# Mutating a nanobody against a stress-response A/B barrel protein

The target is a stress-response A/B barrel domain-containing protein from Bacillota, or possibly one domain of it: MIRHVVMWKFRPGTEAEQNRFFEGLRGLQGVIPQLLRCEVAVNVGKGNYDAVLVSDFASLQDLETYKNDPRHKAVSALCKSIREDRVAVDYEF

The starting binder is a 125-residue nanobody (VHH): QVQLVESGGGVVQPGRSLRLSCAASGSTSDIEIMGWYRQAPGKQRELVASIVIALSYTNYADSVKGRFTISRDNSKNTMYLQMNSLKPEDTAVYYCYAIADDPGSPDSDPYYKYWGQGTQVTVSS

Predicted structure:
Amino acid sequence: MIRHVVMWKFRPGTEAEQNRFFEGLRGLQGVIPQLLRCEVAVNVGKGNYDAVLVSDFASLQDLETYKNDPRHKAVSALCKSIREDRVAVDYEF
Amino acid sequence: QVQLVESGGGVVQPGRSLRLSCAASGSTSDIEIMGWYRQAPGKQRELVASIVIALSYTNYADSVKGRFTISRDNSKNTMYLQMNSLKPEDTAVYYCYAIADDPGSPDSDPYYKYWGQGTQVTVSS
């Protein structure tokens, strides 16, 4: 199993776009078969990043299939329009 | 892989309108975002407007909301910026930009950003 973890910083004043992005990510679960688990959460602490995604896949190939799905690409494009930073870790469990 | 060509800049009086065009060519099917930045002399380049193509979602800087409209002609790969009620503060070089997917990169969420050459807009009496 592969866990895909992503954190973002967003441009100030983009809260409406951020919420649309988070809803978009959550809406892919049950739609894209390779996406086994999807959790999106906003940082409530004093950390450096604004939000996190935790998502699960059967393999790295399934993660790549998910990334290339047109429905995921549309949601990801909204993030690219508002994000200032992105970090990601993919690990086996 | 993407070329962007702006047109429509010029000199106008305050309160008048201009329409900027940006024609995209090359690998245009990979374009995910198109938009406009501007740069006034001595200032940093700032976002004016953008559109997320797959969502038809538009975003505007607060300083131009209600006066500027971004739109796109899907059949011509051309983006427009309608600029109404122009003010001297809108004087700048306007740059078309695009963000395109990078399917060949090993990076986890890569993309390319492309810029046009810029077109001058001058608002003065």

The site is mostly helical, comprising target Glu17, Arg20 and much of the stretch from Lys67 to Ile82. Target Arg11, Thr14 and Arg83 lie in loops, and Arg86 on a strand. All three of the nanobody's binding loops (CDR1, CDR2 and CDR3) reach this surface. Numbering is sequential along each chain and follows no antibody scheme.

All structures and outcomes here come from a structural model, so they are plausible predictions that no experiment has verified. Each round mutates the incumbent, the best design so far, and is compared with it. Mutations are always in the binder.

## Round 1: tyrosine 57 to phenylalanine, aspartate 109 to methionine

Mutating tyrosine 57 to phenylalanine and aspartate 109 to methionine is predicted to be neutral, so the starting design stays. In CDR2, Phe57 still packs against target Glu17, Arg20 and Leu78, but lacks the hydroxyl that hydrogen bonds to Glu17. In CDR3, Met109 gives up the salt bridges to target Lys80, Arg83 and Arg86 and finds no steady partner. The contacts do not explain why these losses cost so little.

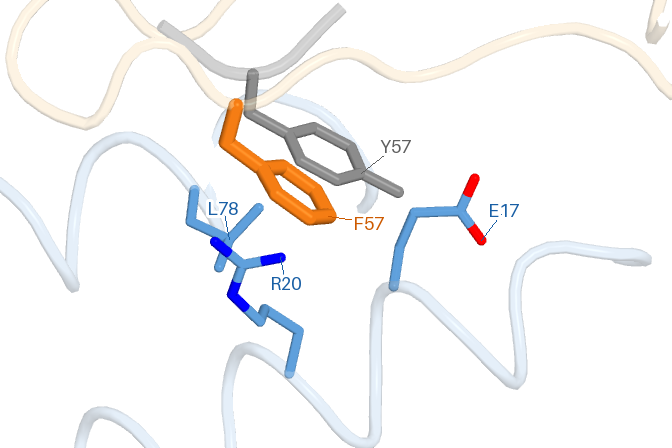
Tyrosine 57 to phenylalanine beside target Glu17, Arg20 and Leu78, with the old side chain gray, the new one orange and target residues blue. In every panel, a dashed line is a polar contact in that particular model; only those that persist from model to model count as bonds in the text.

## Round 2: aspartate 101 to glutamine, proline 110 to glutamate

With aspartate 101 mutated to glutamine and proline 110 to glutamate, both in CDR3, the variant scores level with the incumbent and is set aside. Uncharged Gln101 loses the salt bridge to target Lys73, and Glu110, like the proline, only grazes target Lys80. Binder Asp109 loses its bridges to target Lys80 and Arg83, while binder Ser108 gains backbone-mediated hydrogen bonds with target Lys67 and Lys80, perhaps in compensation.

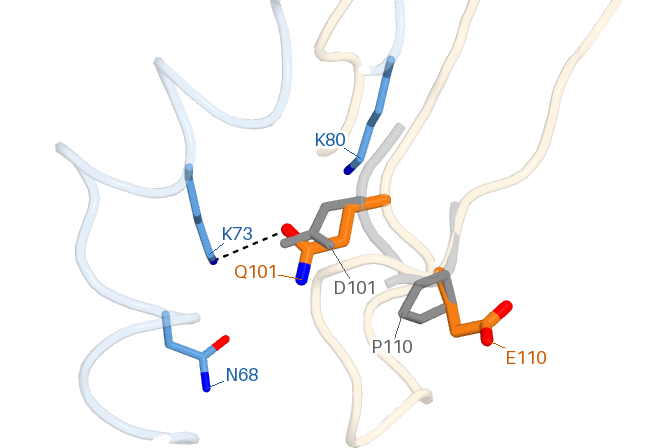
Aspartate 101 to glutamine and proline 110 to glutamate, with target Asn68, Lys73 and Lys80.

## Round 3: asparagine 59 to glutamine

Asparagine 59 to glutamine, in CDR2, is predicted to be beneficial and gives a new incumbent. Asn59 hardly reaches target Arg11 and Glu17, whereas Gln59 hydrogen bonds to target Arg11 and Ser81 and packs against Glu17. The extra methylene probably brings the same amide within range of these polar partners.

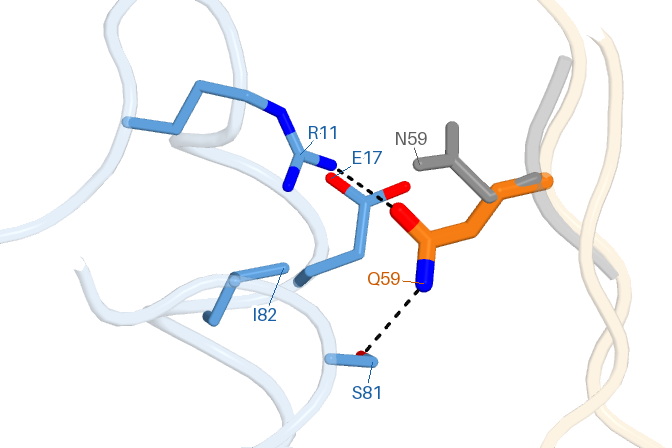
Asparagine 59 to glutamine, with target Arg11, Glu17, Ser81 and Ile82.

## Round 4: isoleucine 33 to phenylalanine

Isoleucine 33 to phenylalanine, in CDR1, scores far below the incumbent and is dropped. Ile33 rests against target Lys80 and Ser81, but with Phe33 the model cannot place the binder reliably. A rigid aromatic ring is probably too bulky this close to the helix.

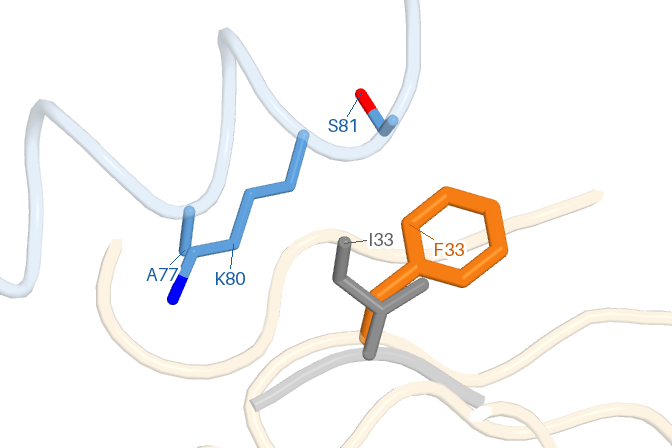
Isoleucine 33 to phenylalanine, with target Ala77, Lys80 and Ser81.

## Round 5: glutamine 59 to asparagine, serine 108 to proline

Mutating glutamine 59 to asparagine and serine 108 to proline is predicted to be deleterious, and neither is kept. Asn59 forfeits the hydrogen bonds to target Arg11 and Ser81. In CDR3, Ser108 hydrogen bonds to target Arg86 and, through its backbone, to Lys67. Proline, with neither a hydroxyl nor a backbone NH, merely brushes Lys67. Given round 3, the reversion at 59 could account for the decline by itself.

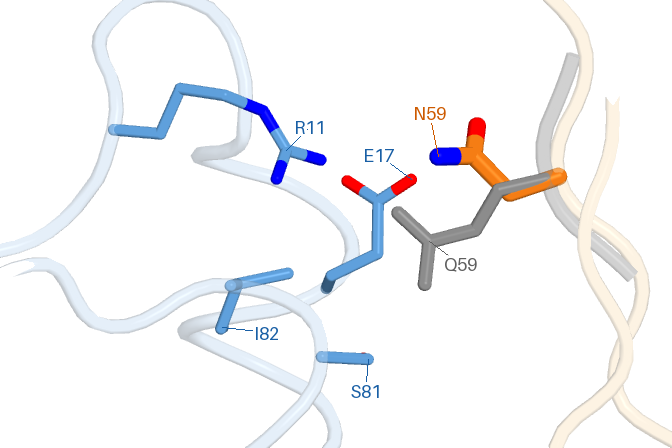
Glutamine 59 to asparagine, with target Arg11, Glu17, Ser81 and Ile82.

## Round 6: leucine 55 to phenylalanine, aspartate 109 to isoleucine

The variant with leucine 55 to phenylalanine and aspartate 109 to isoleucine scores far below the incumbent and is discarded. No dependable complex emerges. In the incumbent, Leu55 of CDR2 lies against target Ala74 and Leu78, and Asp109 pairs with target Lys80, Arg83 and Arg86. Because round 1 tolerates an uncharged residue at 109, crowding by Phe55 is a plausible cause, although branched Ile109 may also strain its loop.

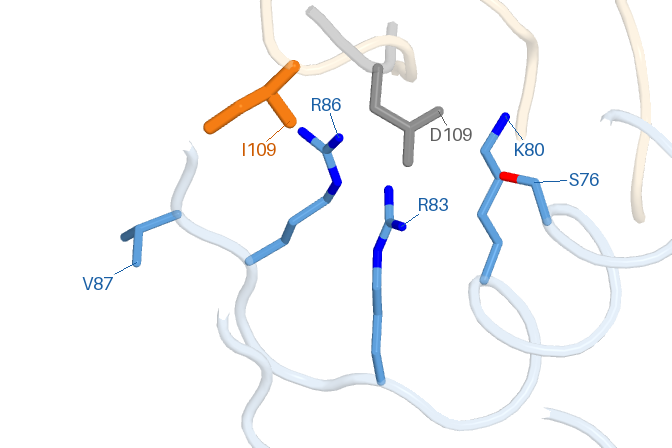
Aspartate 109 to isoleucine, with target Ser76, Lys80, Arg83, Arg86 and Val87.

## Round 7: tyrosine 57 to aspartate, serine 108 to lysine

Tyrosine 57 to aspartate with serine 108 to lysine is predicted to be deleterious, leaving the incumbent unchanged. Asp57 forms a salt bridge with target Arg20 but loses the hydrogen bond to Glu17 and the ring's packing against Glu17, Arg20 and Leu78. Lys108 brings positive charge toward an already basic patch and holds no lasting contact, and binder Asp109 stops packing against target Arg86. The new bridge apparently cannot offset these losses.

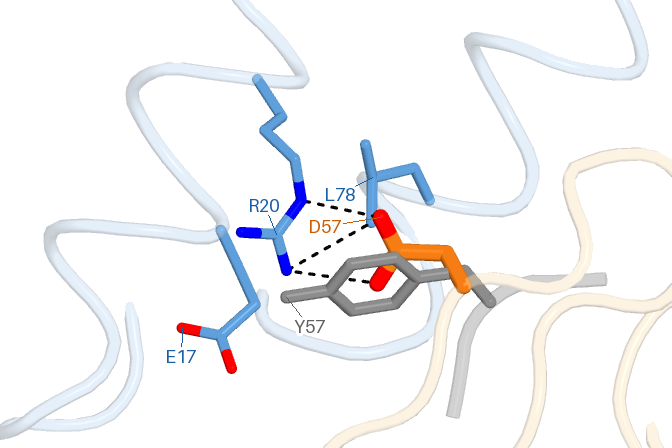
Tyrosine 57 to aspartate, with target Glu17, Arg20 and Leu78.

## Round 8: glutamine 59 to leucine, tyrosine 111 to proline

Glutamine 59 to leucine and tyrosine 111 to proline together score about the same as the incumbent and are not adopted. Leu59 keeps only the packing against target Glu17, and Pro111 in CDR3 retains target Lys80 but not Arg83. Elsewhere in CDR3, Pro106 gains contact with target Lys67 and Asp107 hydrogen bonds to target Ser76. Binder Ser108 loses its bond to target Lys67, and binder Asp109 loses its bridge to target Arg86 and nears the like-charged Asp85. The hydrogen bonds of Gln59 thus appear dispensable in this combination.

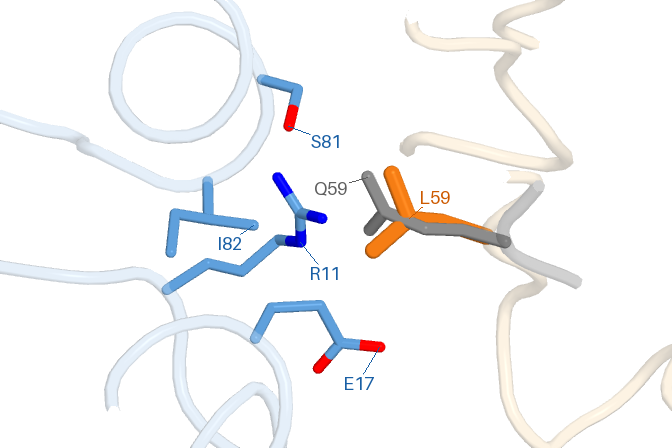
Glutamine 59 to leucine, with target Arg11, Glu17, Ser81 and Ile82.

## Round 9: glutamate 32 to arginine, isoleucine 33 to arginine

Mutating glutamate 32 to arginine and isoleucine 33 to arginine is predicted to be strongly deleterious, and the pair is rejected. The binder's position becomes uncertain. In CDR1 of the incumbent, Glu32 packs against target Ala77 and forms a salt bridge with Lys80, which binder Ile33 also touches. Long, positive side chains here would be expected to repel that lysine and crowd the helix.

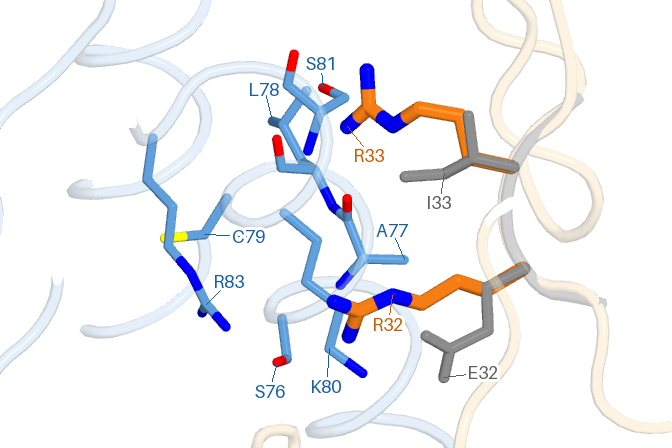
Glutamate 32 to arginine and isoleucine 33 to arginine, laid onto the earlier design's pose near target Ala77, Lys80, Ser81 and Arg83.

## Round 10: glutamine 59 to asparagine, tyrosine 111 to phenylalanine

Combining glutamine 59 to asparagine with tyrosine 111 to phenylalanine scores below the incumbent, which stays. Phe111 preserves the packing against target Lys80 and Arg83, while Asn59 again loses its bonds to target Arg11 and Ser81, making it the likelier cause. Binder Asp107 gains a hydrogen bond to target Ser76, and binder Ser108 loses its bond to target Lys67.

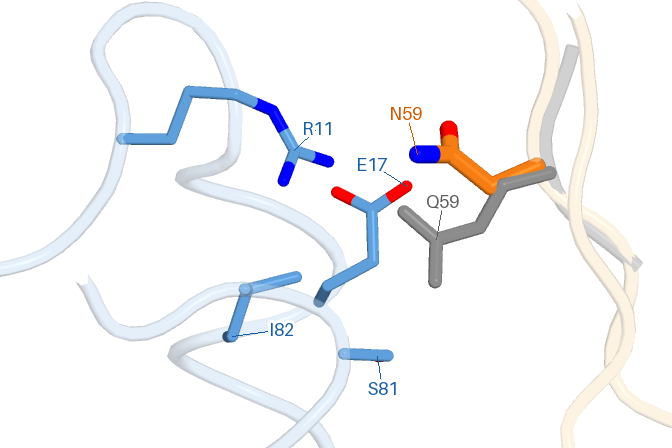
Glutamine 59 to asparagine, shown among target Arg11, Glu17, Ser81 and Ile82.

## Round 11: serine 108 to proline

On its own, serine 108 to proline is predicted to be neutral and is not retained. Pro108 loses the hydrogen bonds to target Lys67 and Arg86 and keeps just a glancing contact with Lys67. Those bonds seem to contribute little, which points to Asn59 as the cause of the decline in round 5.

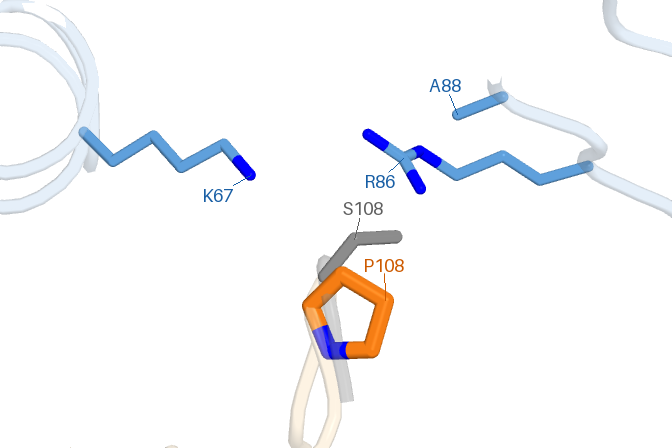
Serine 108 to proline, with target Lys67, Arg86 and Ala88.

## Round 12: tyrosine 57 to arginine, aspartate 109 to glutamate

Tyrosine 57 to arginine with aspartate 109 to glutamate scores below the incumbent and is dropped. Arg57 loses target Glu17 and Leu78 and lies against the like-charged Arg20. Glu109 keeps the bridges to target Arg83 and Arg86, loses Lys80 and gains a hydrogen bond to Ser76. Contacts also lapse between binder Gln59 and target Glu17, and binder Ser108 and target Lys67. Repulsion and lost packing at 57 are the more probable cause, though this is not isolated.

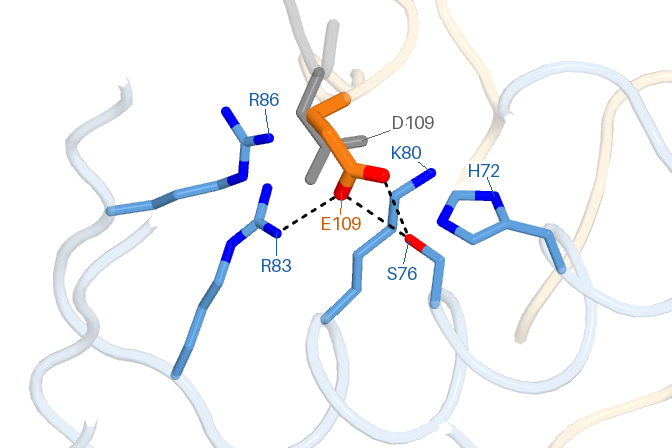
Aspartate 109 to glutamate, with target His72, Ser76, Lys80, Arg83 and Arg86.

## Round 13: serine 108 to proline, proline 110 to glutamate

Serine 108 to proline with proline 110 to glutamate scores above the incumbent, and both are carried forward. Pro108 trades the serine's bonds for packing against target Lys67 and a backbone hydrogen bond to Lys80. Where Pro110 only skims target Lys80, Glu110 forms a salt bridge with Arg86. Binder Asp107 and Asp109 both gain bridges to target Lys67, although Asp109 loses target Arg83.

Pro108 alone is neutral, as is Glu110 alongside Gln101 in round 2. Moving the proline may therefore reshape CDR3 so that its acidic side chains better face the basic patch.

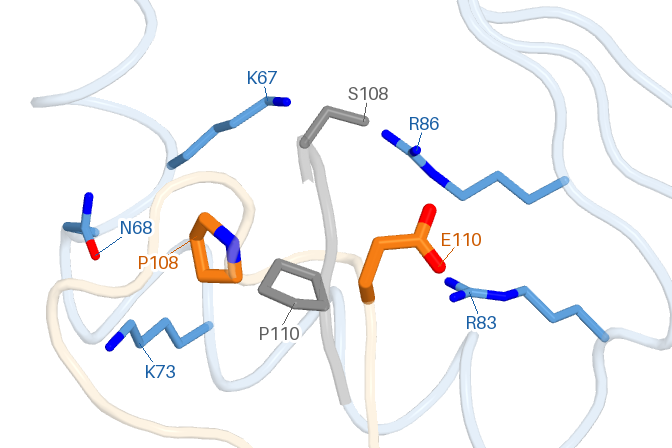
Serine 108 to proline and proline 110 to glutamate, with the old binder laid onto the new pose near target Lys67, Arg83 and Arg86.

## Round 14: isoleucine 33 to valine, isoleucine 99 to leucine

Mutating isoleucine 33 to valine and isoleucine 99 to leucine is predicted to be beneficial, and this variant becomes the incumbent. The smaller Val33 keeps target Ser81 and exchanges Lys80 for Ala77. In CDR3, Leu99 packs against target Lys80 as the isoleucine does, and binder Glu110 gains a backbone hydrogen bond to that lysine. A closer fit to the helix would agree with the poor outcomes of larger residues at 33, but neither mutation can be credited alone.

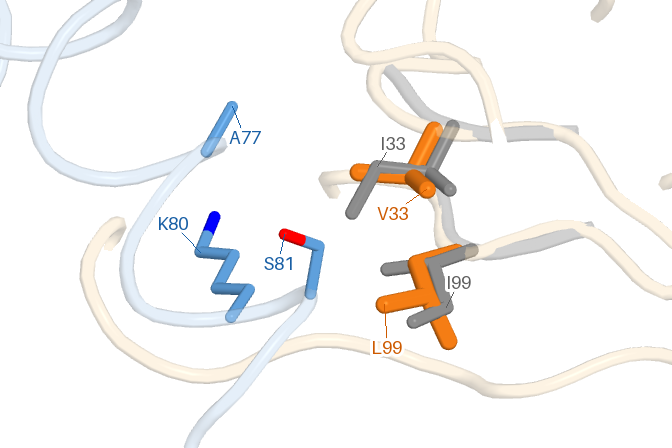
Isoleucine 33 to valine and isoleucine 99 to leucine, with target Ala77, Lys80 and Ser81.

## Round 15: leucine 55 to isoleucine, glutamine 59 to asparagine

Leucine 55 to isoleucine plus glutamine 59 to asparagine is predicted to be deleterious, so neither is kept. Ile55, which branches nearer the backbone, holds target Leu78 but loses Ala74. Asn59 once more falls short of hydrogen bonding to target Arg11 and Ser81. That known cost obscures any effect of the isoleucine.

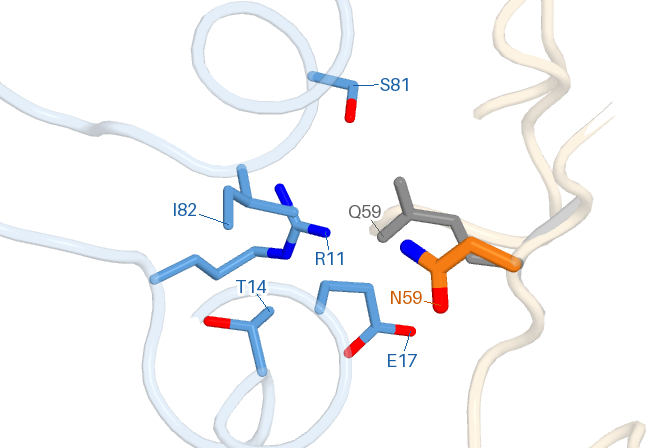
Glutamine 59 to asparagine, with target Arg11, Thr14, Glu17, Ser81 and Ile82.

## Round 16: valine 52 to glutamine, leucine 55 to methionine

With valine 52 mutated to glutamine and leucine 55 to methionine, the variant scores far below the incumbent and is discarded. The model settles on no trustworthy arrangement. In the incumbent, these CDR2 residues cover target Ala74, Ala77 and Leu78. This nonpolar face offers little to a glutamine amide, and flexible methionine may fit it less snugly than leucine.

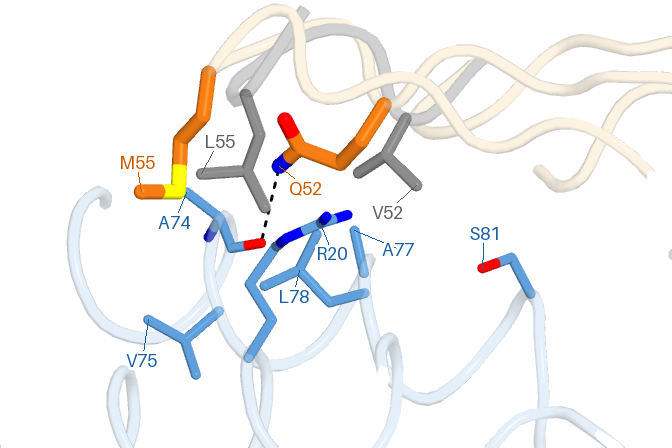
Valine 52 to glutamine and leucine 55 to methionine, with target Arg20, Ala74, Ala77 and Leu78.

## Round 17: tyrosine 57 to arginine, glutamine 59 to asparagine

The pairing of tyrosine 57 to arginine and glutamine 59 to asparagine scores below the incumbent and is set aside. Arg57 again abandons target Glu17 and Leu78 and sits against the positive Arg20. Asn59 packs against target Glu17 but lacks the glutamine's hydrogen bonds, and binder Glu32 loses contact with target Ala77. Both mutations plausibly contribute.

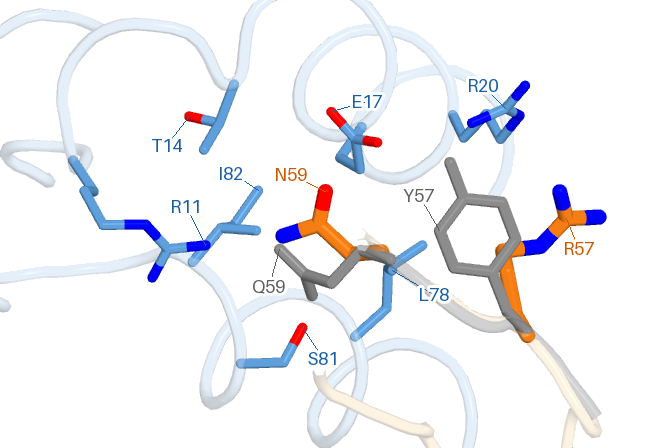
Tyrosine 57 to arginine and glutamine 59 to asparagine, with target Arg11, Glu17, Arg20, Leu78 and Ser81.

## Round 18: leucine 99 to proline, tyrosine 111 to asparagine

Leucine 99 to proline with tyrosine 111 to asparagine is predicted to be strongly deleterious and is rejected. Pro99 still touches target Lys80, but Asn111 leaves target Lys80 and Arg83 to pack against and hydrogen bond with Asp85 and Arg86. Binder Leu47 gains contact with target Arg11, and binder Glu110 adds contacts with target Arg83 and Arg86. Meanwhile binder Ala54 loses target Ala74, and binder Leu55 loses both Ala74 and Leu78. The altered CDR3 seems to shift the binder off the nonpolar face, at a cost the new contacts do not repay.

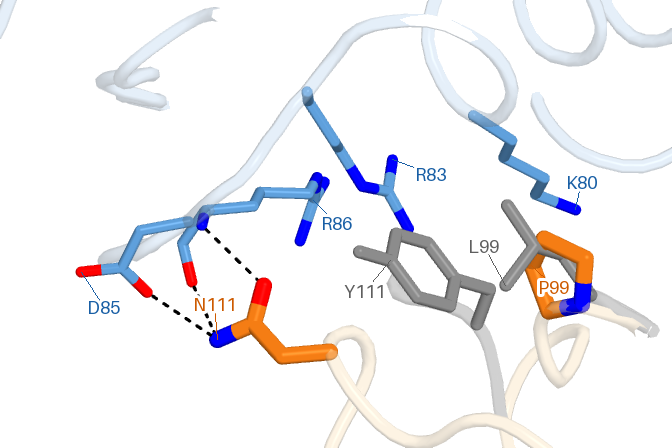
Leucine 99 to proline and tyrosine 111 to asparagine, with the old binder laid onto the new pose near target Lys80, Arg83, Asp85 and Arg86.

## Round 19: leucine 55 to arginine, tyrosine 111 to leucine

Mutating leucine 55 to arginine and tyrosine 111 to leucine scores far below the incumbent, which stands. No credible pose is found. Arg55 would put a charge on nonpolar target Ala74 and Leu78, and Leu111 removes the ring that lies against target Lys80 and Arg83. Since round 8 tolerates losing that ring, Arg55 is the stronger suspect.

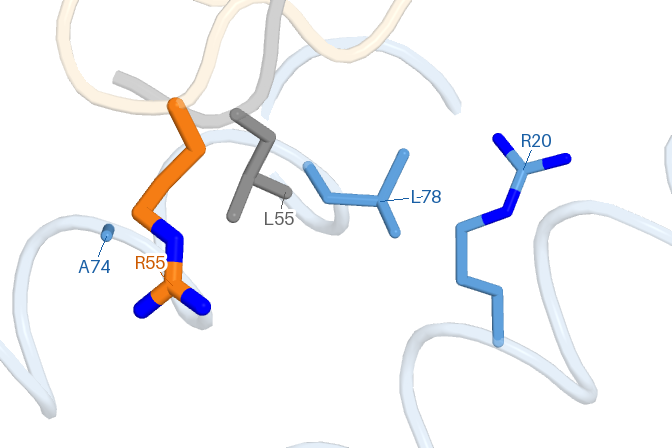
Leucine 55 to arginine, with target Arg20, Ala74 and Leu78.

## The final design

The best design is that of round 14. It carries Val33, Gln59, Leu99, Pro108 and Glu110, scores far above the start and has a confidently predicted interface.

Its sequence is: QVQLVESGGGVVQPGRSLRLSCAASGSTSDIEVMGWYRQAPGKQRELVASIVIALSYTQYADSVKGRFTISRDNSKNTMYLQMNSLKPEDTAVYYCYALADDPGSPDPDEYYKYWGQGTQVTVSS

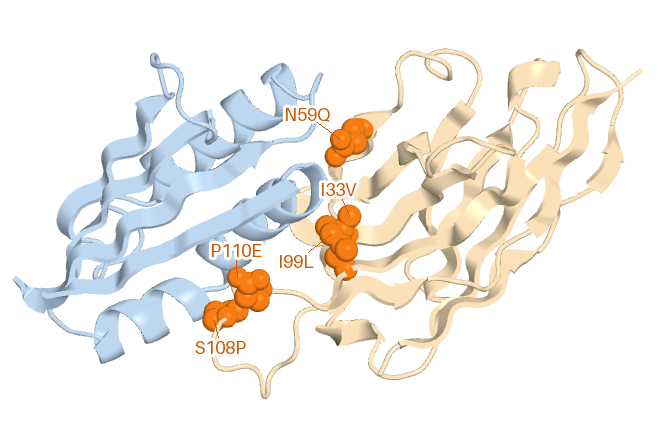
The final complex, with the target pale blue, the binder pale orange and side chains that differ from the start as orange spheres.

## What the target asks of a binder

The predictions favor compact nonpolar side chains over target Ala74, Ala77 and Leu78, supplied by binder Val33, Val52, Ala54 and Leu55. Beside these, they favor an aromatic ring at binder 57 against target Glu17, Arg20 and Leu78, and glutamine over asparagine at binder 59 to reach target Arg11 and Ser81.

Across the basic patch, the favored CDR3 is acidic, with proline at 108. Binder Asp107, Asp109 and Glu110 share target Lys67, Arg83 and Arg86, and binder Asp101 pairs with target Lys73. Target Lys80 meets the charge of binder Glu32 and the packing of binder Leu99 and Tyr111. Individual CDR3 salt bridges appear more replaceable than the nonpolar packing.

The predictions disfavor bulk at binder 33, and, from paired mutations only, larger or polar residues at 52 and 55, charge at 57, and positive residues facing the target's lysines and arginines. They also disfavor CDR3 changes that gain polar contacts while pulling CDR2 off the helix.